Designing an antibody against a Bacteroidota transcriptional regulator

The starting design is an antibody Fv whose heavy and light chains sit across a largely helical face of a Bacteroidota transcriptional regulator.

Target sequence: MGGESISQENLTGNTGIEKGYHCPGHDTLKLLAAKWNPLIFRMVYERPVRFSEMLRKLPGSNRQSLAVALKELEHAGMLHRVTVKLKPLHVEYTLTEKGSAMIEVYRQVYKADKLDKNAS

Starting design: VH: EVQLVESGGGLVQPGRSLRLSCTTSGFTFSRFDMSWFRQAPGKGLEWVGFIRGKAKGSTAEYAAFVKGRFTISRDDSRSIAYLQMTSLKPEDTAVYYCSRASVLEGSWLYWGQGTLVTVSS VL: DILMTQTPLSLSVTPGQPASISCKSSQSLVKSNGDTSLYWYLQKPGQSPQLLIYEAPFRASGVPERFSGSGSGTDFTLKIRRVEAEDVGVYYCMQGFQTTLTFGQGTKVEIK

The predicted pose of the binder on its target:
């Protein structure tokens, strides 16, 4: 977004211009842009995926950073963490309805990114 | 890995019925729209119909030439799409393909190898 | 149904030379959201169709940069900058604007 809020009022009545810039969806956009999240969404959209499989398919990742990324996505309501069985423990990740909606956001971003390359 | 395998093709007499199967693996089948296309020997590609994923009600749409003769269905528990063909005519002779949609590329990206249906006396 | 007309229907190209295929639709393929529902497929001899170009200019994953799509509204072009032996086959345009999908007649590309 980046534009000024048009509903902002100066309650003090002074001559200073106080501006609060708020982009709706800012936190969501930051989350979607985080290092592995685009690839996590792509994998999990196709089918349920285990932590260990993600770790193998993201060769620059490590257990700690991936665990943090997945917890953040779960907290944001983007992923479900599903226990498939308890012995031995088998956990998979799937997209929520909210998470599935983010796939369209990625699609439009990827298309926009390709526009300059097709002008060659 | 996304895999699609068509089966059930063969030689059949006009007026008879045949059911084709598209057995899939490597993705959550119920999430995706599935389509059937065909290609008569030496001819171009033709769309037969598609069936929407579960979230869209699993509804089907058909090309005009089908005129109620074909039915597309899906078994999400087995990850199989079906094309039930009835009242077959010689002009239905073709290689039949199933295909899966891709949201990120906005089209029918994944195709099976095809199965040949020959309608002849 | 939207009629899709390809020209030429056959094309012989010297390796390393460009090729250009035209596709015209009987009505605009631009959706209300601005997406253009025009697609290009290649069917190599003995193979299933493969997606080359989606939504008018966008290359599918893994498609070489020598392939480019262009056009808007009703007039579309597929270009191959330098044809290679592996590019032989039949090229189809397809519209996805309506629920009823339709293809062009196909353009057979051969190496001479």
């Amino acid at each position: 977004m980046g534009g000024e809020s048009i509903s902002q009022e100066n309650l003090t009545g002074n001559t200073g211009i106080e501006k609060g810039y708020h982009c709706p969806g800012h936190d969501t956009l930051k989350l979607l842009a985080a290092k592995w999240n685009p690839l996590i969404f792509r994998m999990v959209y196709e089918r349920p995926v285990r932590f260990s499989e993600m770790l193998r398919k993201l060769p620059g990742s490590n257990r700690q950073s991936l665990a943090v990324a997945l917890k953040e996505l779960e907290h944001a309501g983007m992923l479900h963490r599903v226990t498939v069985k308890l012995k031995p423990l088998h956990v998979e990740y799937t997209l929520t309805e909210k998470g599935s909606a983010m796939i369209e956001v990625y699609r439009q971003v990827y298309k926009a990114d390709k526009l300059d390359k097709n002008a060659s | 890995e996304v895999q699609l395998v068509e089966s059930g093709g063969g030689l059949v007499q006009p007026g008879r019925s045949l059911r084709l199967s598209c057995t899939t693996s490597g993705f959550t089948f119920s999430r995706f729209d599935m389509s059937w296309f065909r290609q008569a020997p030496g001819k171009g590609l033709e769309w037969v119909g598609f069936i929407r994923g579960k979230a869209k009600g699993s509804t089907a749409e058909y090309a005009a030439f089908v005129k109620g003769r074909f039915t597309i269905s899906r078994d999400d528990s087995r990850s199989i799409a079906y094309l039930q063909m009835t009242s077959l005519k010689p002009e239905d002779t073709a290689v039949y393909y199933c295909s899966r949609a891709s949201v990120l590329e906005g089209s029918w990206l994944y195709w099976g190898q095809g199965t040949l249906v020959t309608v002849s006396s | 149904d939207i009629l899709m007309t390809q020209t030429p229907l056959s094309l012989s190209v010297t390796p390393g030379q460009p090729a250009s295929i035209s596709c015209k639709s009987s009505q605009s393929l631009v959706k209300s959201n601005g997406d253009t529902s025009l697609y290009w497929y290649l069917q190599k001899p003995g193979q299933s169709p493969q997606l080359l170009i989606y939504e008018a200019p966008f290359r599918a994953s893994g498609v070489p940069e020598r392939f480019s799509g262009s056009g808007s509204g009703t007039d579309f072009t597929l270009k191959i900058r330098r044809v290679e032996a592996e590019d032989v086959g039949v090229y189809y345009c397809m519209q996805g604007f309506q629920t009823t999908l339709t293809f062009g007649q196909g353009t057979k590309v051969e190496i001479k």

Numbering is sequential along each chain. Heavy Arg100 forms a salt bridge with Glu46 in a target loop, while heavy Val103 and Leu104 rest against neighboring helices. Light Asp35 and Glu55 pair with target Arg107 and Lys111. All structures and binding changes here are computational predictions, unconfirmed by measurement.

1. Are heavy Phe32 to Trp, Arg100 to Lys and Leu104 to Thr good or bad for binding? Very bad, by prediction. Originally, Phe32 lies against target Tyr45 and Glu46, Arg100 pairs with Glu46, and Leu104 touches target Arg42, Ile103, Arg107 and Tyr110. The variant cannot be placed reliably, and no single substitution can be blamed.

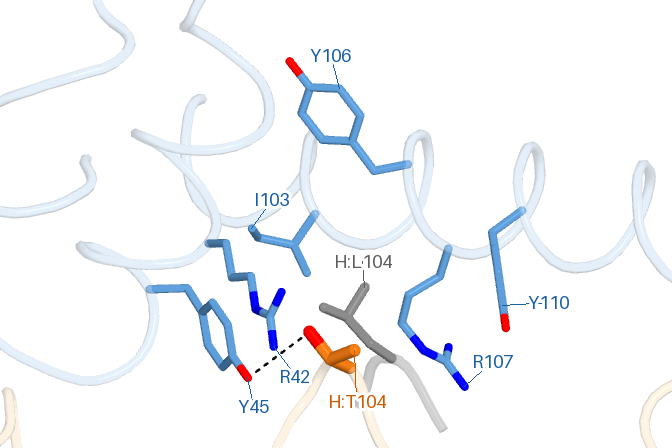
Heavy Leu104 to Thr near target Ile103, Arg107 and Tyr110, with the old side chain gray, the new one orange and target residues blue. Each close-up shows one of several predicted models, with close polar atoms joined by dashes; only those that persist from model to model count as bonds in the text.

2. Does light Pro57 to Trp make a better, worse or equivalent binder? A worse one is predicted. The backbone at this CDR-L2 proline hydrogen-bonds to target Asn118. Tryptophan is bulkier and frees the backbone, so it may disturb the loop, but its position is too uncertain to tell.

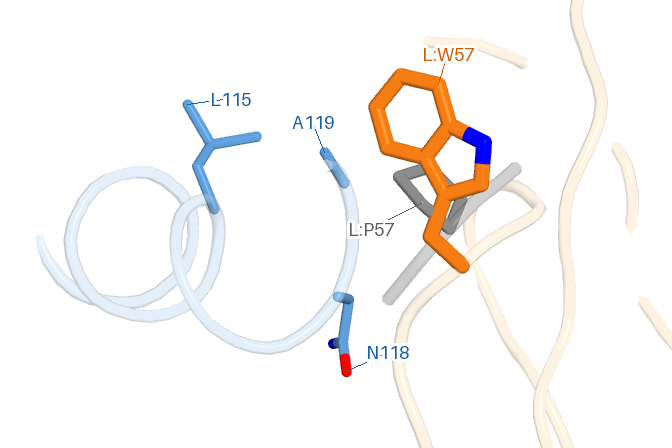
Light Pro57 to Trp near target Leu115 and Asn118.

3. Do light Pro57 to Lys and Phe58 to Tyr bring stronger binding? No, predicted binding weakens sharply. No dependable arrangement emerges to replace the bond to target Asn118 or the packing of Phe58 on target Lys111, Lys114 and Leu115. Adding positive charge near those lysines may contribute.

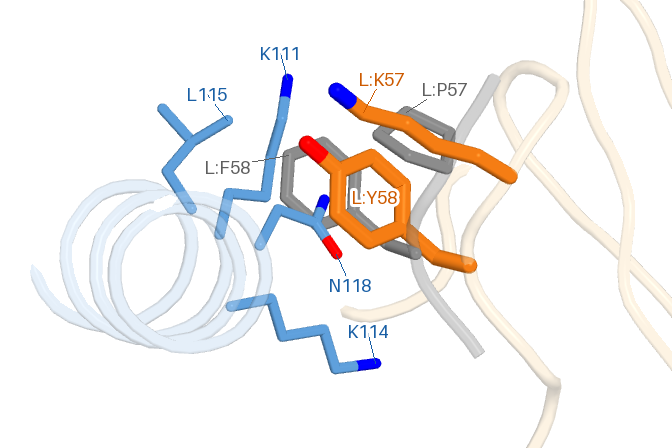
Light Pro57 to Lys and Phe58 to Tyr near target Lys111, Lys114 and Asn118.

4. Do heavy Leu104 to Phe, light Asp35 to Glu and light Tyr54 to Trp push affinity up or down? Up, as modelled, and this becomes the working design. Phe104 keeps leucine's contacts, adding target Tyr106 and a backbone hydrogen bond to target Arg107. The longer Glu35 retains both salt bridges and hydrogen-bonds to target Gln108, though it nears the like-charged target Glu104. Trp54, in the framework, gives up a hydrogen bond to target Lys114 but covers target Tyr110 as well as Lys111. Light Phe58 and Arg59 each lose a contact. Broader packing may explain the gain, which belongs to the trio as a whole.

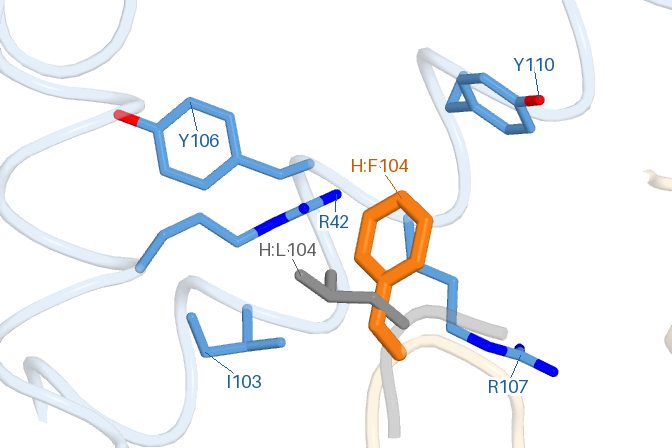
Heavy Leu104 to Phe near target Tyr106, Arg107 and Tyr110.

5. Is heavy Phe104 to Gln good or bad for binding? Neither, the prediction suggests, so Phe stays. Glutamine keeps only the packing and backbone bond with target Arg107. The ring's wider contacts apparently matter less than their extent implies.

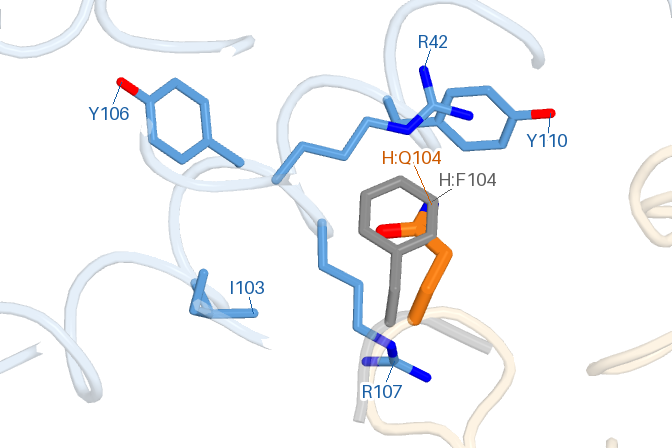
Heavy Phe104 to Gln near target Ile103, Arg107 and Tyr110.

6. How do heavy Arg100 to Glu, heavy Phe104 to Tyr and light Pro57 to Ile compare with the working design? They give a far worse predicted binder, with no trustworthy placement. Putting an acid where arginine paired with target Glu46 could cause repulsion. However, the residues touching target Arg107 and Asn118 change too, so the cause is unresolved.

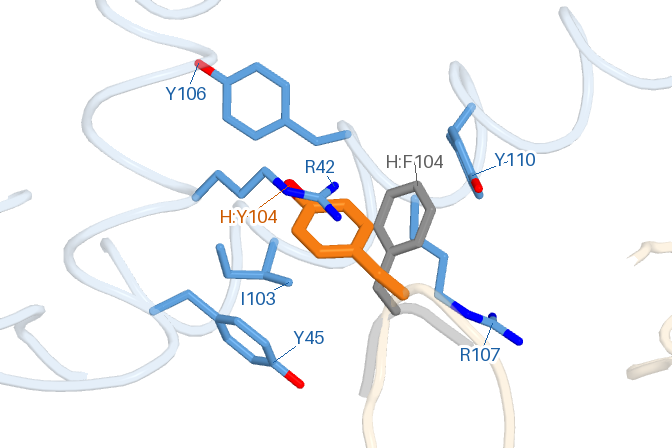
Heavy Phe104 to Tyr near target Tyr106, Arg107 and Tyr110.

7. Do heavy Phe27 to Asn, Thr28 to Tyr and Val103 to Ile strengthen binding? No, computed binding roughly matches the working design, which stands. Position 27 remains marginal. Tyr28 trades a backbone bond with target Glu46 for hydrogen bonds to the backbones of target Val44 and Leu95, and lies along target Glu46, Arg47, Pro48 and Thr94. Ile103 keeps target Ile103, loses target Tyr45 and bonds to Glu46 through its backbone. These gains and losses may cancel.

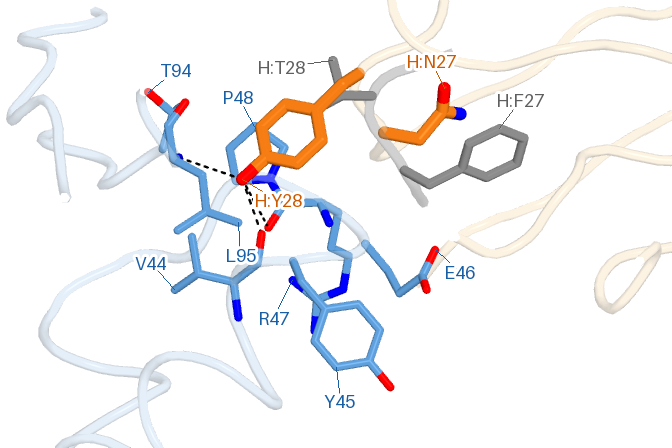
Heavy Thr28 to Tyr and Phe27 to Asn near target Glu46, Arg47 and Pro48.

8. Which way does heavy Val103 to Arg move affinity? Up, by prediction, and it is carried forward. This CDR-H3 arginine still packs on target Ile103, adding a hydrogen bond to target Ser100 and a backbone bond to target Glu46. Heavy Phe104 takes up contact with target Tyr45, while heavy Thr28 loses its bond to Glu46. A long side chain with a polar tip seems to suit this partly hydrophobic, partly polar site.

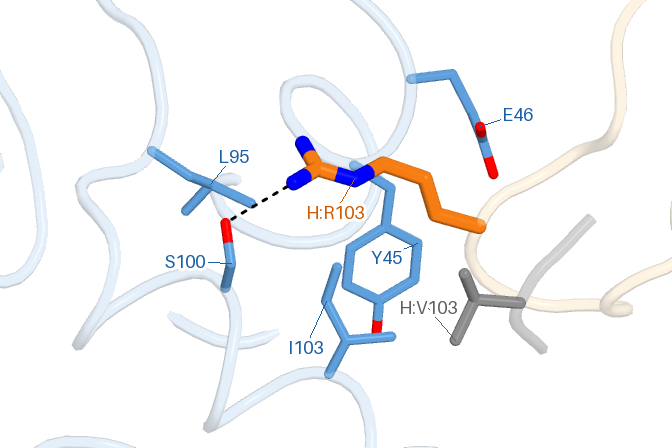
Heavy Val103 to Arg near target Glu46, Ser100 and Ile103.

9. Are heavy Thr28 to Ile and Tyr110 to Trp good or bad for binding? Good, as computed, and both are kept. In CDR-H1, Thr28 has no stable partner by now, whereas Ile28 nestles against target Pro48 and Thr94. Heavy Trp110 rests on target Glu46, as the tyrosine did. The new hydrophobic contact is a plausible cause, but neither substitution is tested alone.

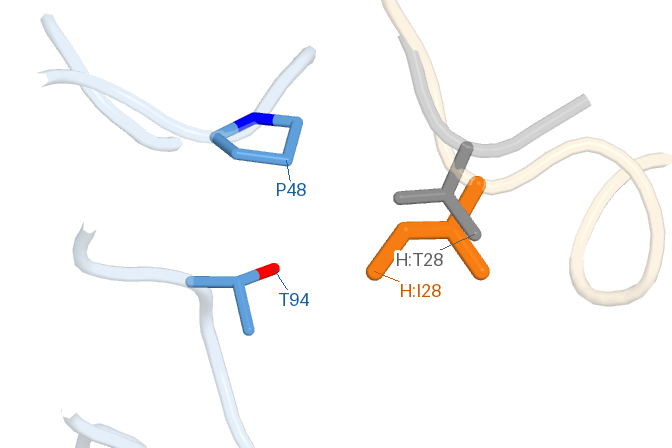
Heavy Thr28 to Ile near target Pro48 and Thr94.

10. Is the design with heavy Ala101 to Lys better, worse or equivalent? Better, by prediction, so it becomes the working design. Both residues only graze target Glu46, and the contacts leave the gain unexplained.

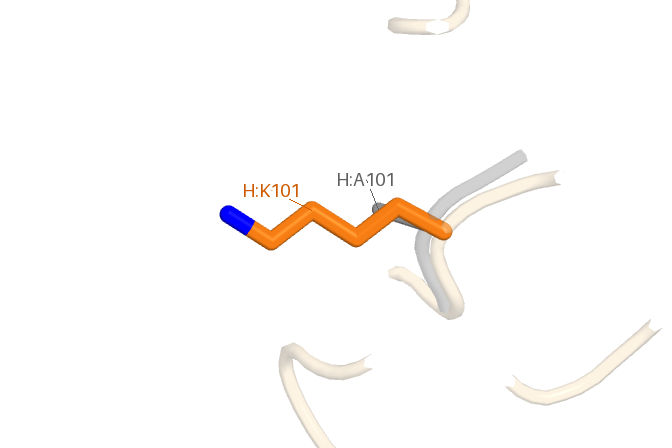
Heavy Ala101 to Lys, with no target residue close enough to draw.

11. Do heavy Ser102 to Gly and Arg103 to Val tighten binding? No, it is expected to weaken. Glycine loses serine's hydrogen bond to target Glu46. Valine packs on target Tyr45, Glu46 and Ile103 but drops the bond to target Ser100, and heavy Arg31 lets go of target Thr94. The lost polar contacts probably outweigh a new bond from heavy Trp110 to Glu46.

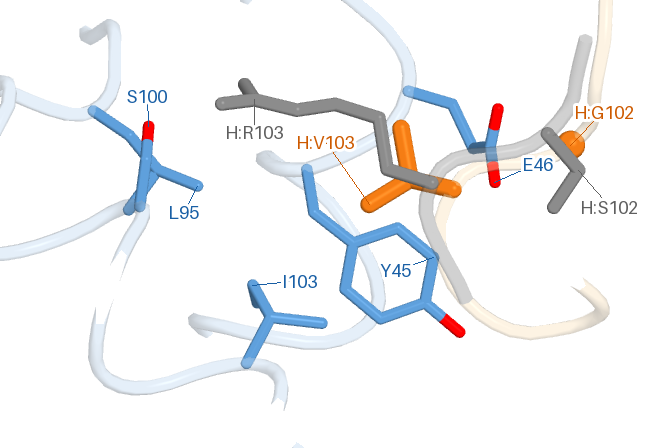
Heavy Arg103 to Val and Ser102 to Gly near target Tyr45, Glu46 and Ser100.

12. Does heavy Arg100 to Tyr raise or lower affinity? It lowers predicted affinity greatly. Arginine holds target Glu46 through a salt bridge, packing and a hydrogen bond to its backbone, while neutral tyrosine scarcely reaches it. Heavy Ser102 and Trp110 also lose Glu46, suggesting that arginine organizes the surrounding contacts.

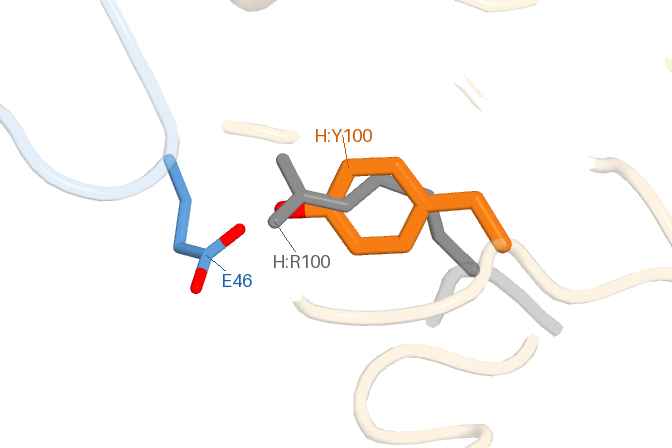
Heavy Arg100 to Tyr near target Glu46.

13. Does heavy Phe104 to Trp help or hurt binding? Neither, as modelled, and Phe remains. Both rings touch target Tyr45, Tyr106, Arg107 and Tyr110, with backbone bonds to target Glu46 and Arg107. The larger ring finds no new partner.

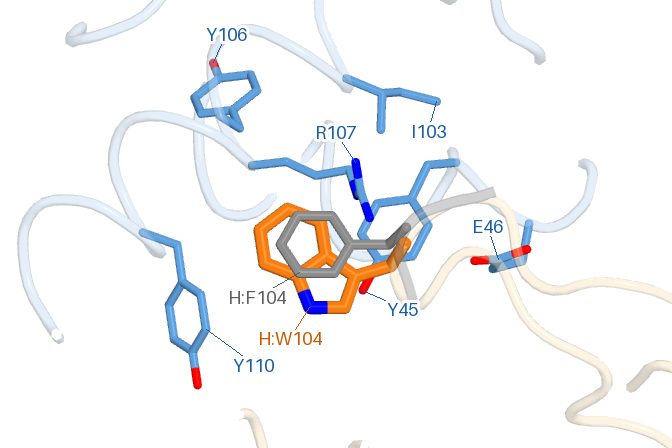
Heavy Phe104 to Trp near target Tyr45, Tyr106, Arg107 and Tyr110.

14. Does heavy Arg103 to Gly give a better, worse or equivalent binder? A far worse one is predicted. The backbone bond to target Glu46 survives, but the side-chain contacts with target Glu46, Ser100 and Ile103 vanish. A new salt bridge between heavy Glu105 and target Arg42 does not compensate. Glycine probably leaves a gap and may loosen the loop.

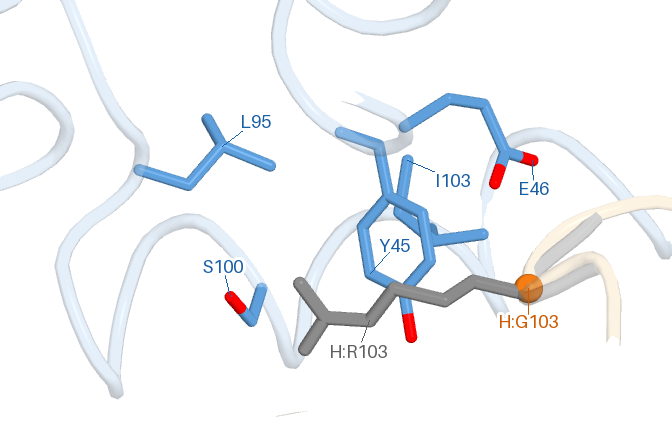
Heavy Arg103 to Gly near target Glu46, Ser100 and Ile103.

Design 10 is the best overall, with far better predicted binding than the start and a confidently modelled interface. It carries heavy Ile28, Lys101, Arg103, Phe104 and Trp110, plus light Glu35 and Trp54.

Final design: VH: EVQLVESGGGLVQPGRSLRLSCTTSGFIFSRFDMSWFRQAPGKGLEWVGFIRGKAKGSTAEYAAFVKGRFTISRDDSRSIAYLQMTSLKPEDTAVYYCSRKSRFEGSWLWWGQGTLVTVSS VL: DILMTQTPLSLSVTPGQPASISCKSSQSLVKSNGETSLYWYLQKPGQSPQLLIWEAPFRASGVPERFSGSGSGTDFTLKIRRVEAEDVGVYYCMQGFQTTLTFGQGTKVEIK

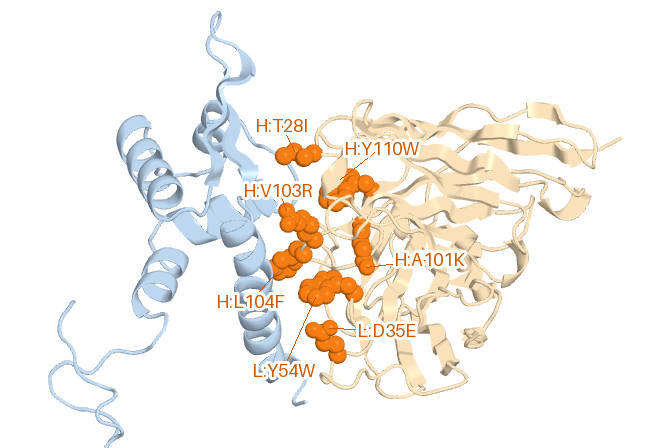
The final complex, with the target pale blue, the binder pale orange and side chains that differ from the start as orange spheres.

What does this target want from a binder? The predictions favor surrounding target Glu46 with heavy CDR-H3: arginine at 100 for the salt bridge, probably serine at 102 for a hydrogen bond, and arginine at 103 to reach target Ser100 and Ile103. Lysine is preferred to alanine at heavy 101, for unclear reasons. Heavy 104 is tolerant, with Gln and Trp each matching Phe.

The favored design also sets hydrophobic heavy Ile28 against target Pro48 and Thr94, acidic light Glu35 and Glu55 against target Arg107 and Lys111, and aromatic light Trp54 and Phe58 against target Tyr110 and Lys111, although none of these is tested alone. The predictions argue against glycine at heavy 103 and against replacing heavy Arg100 or light Pro57, since every design that does so fares worse.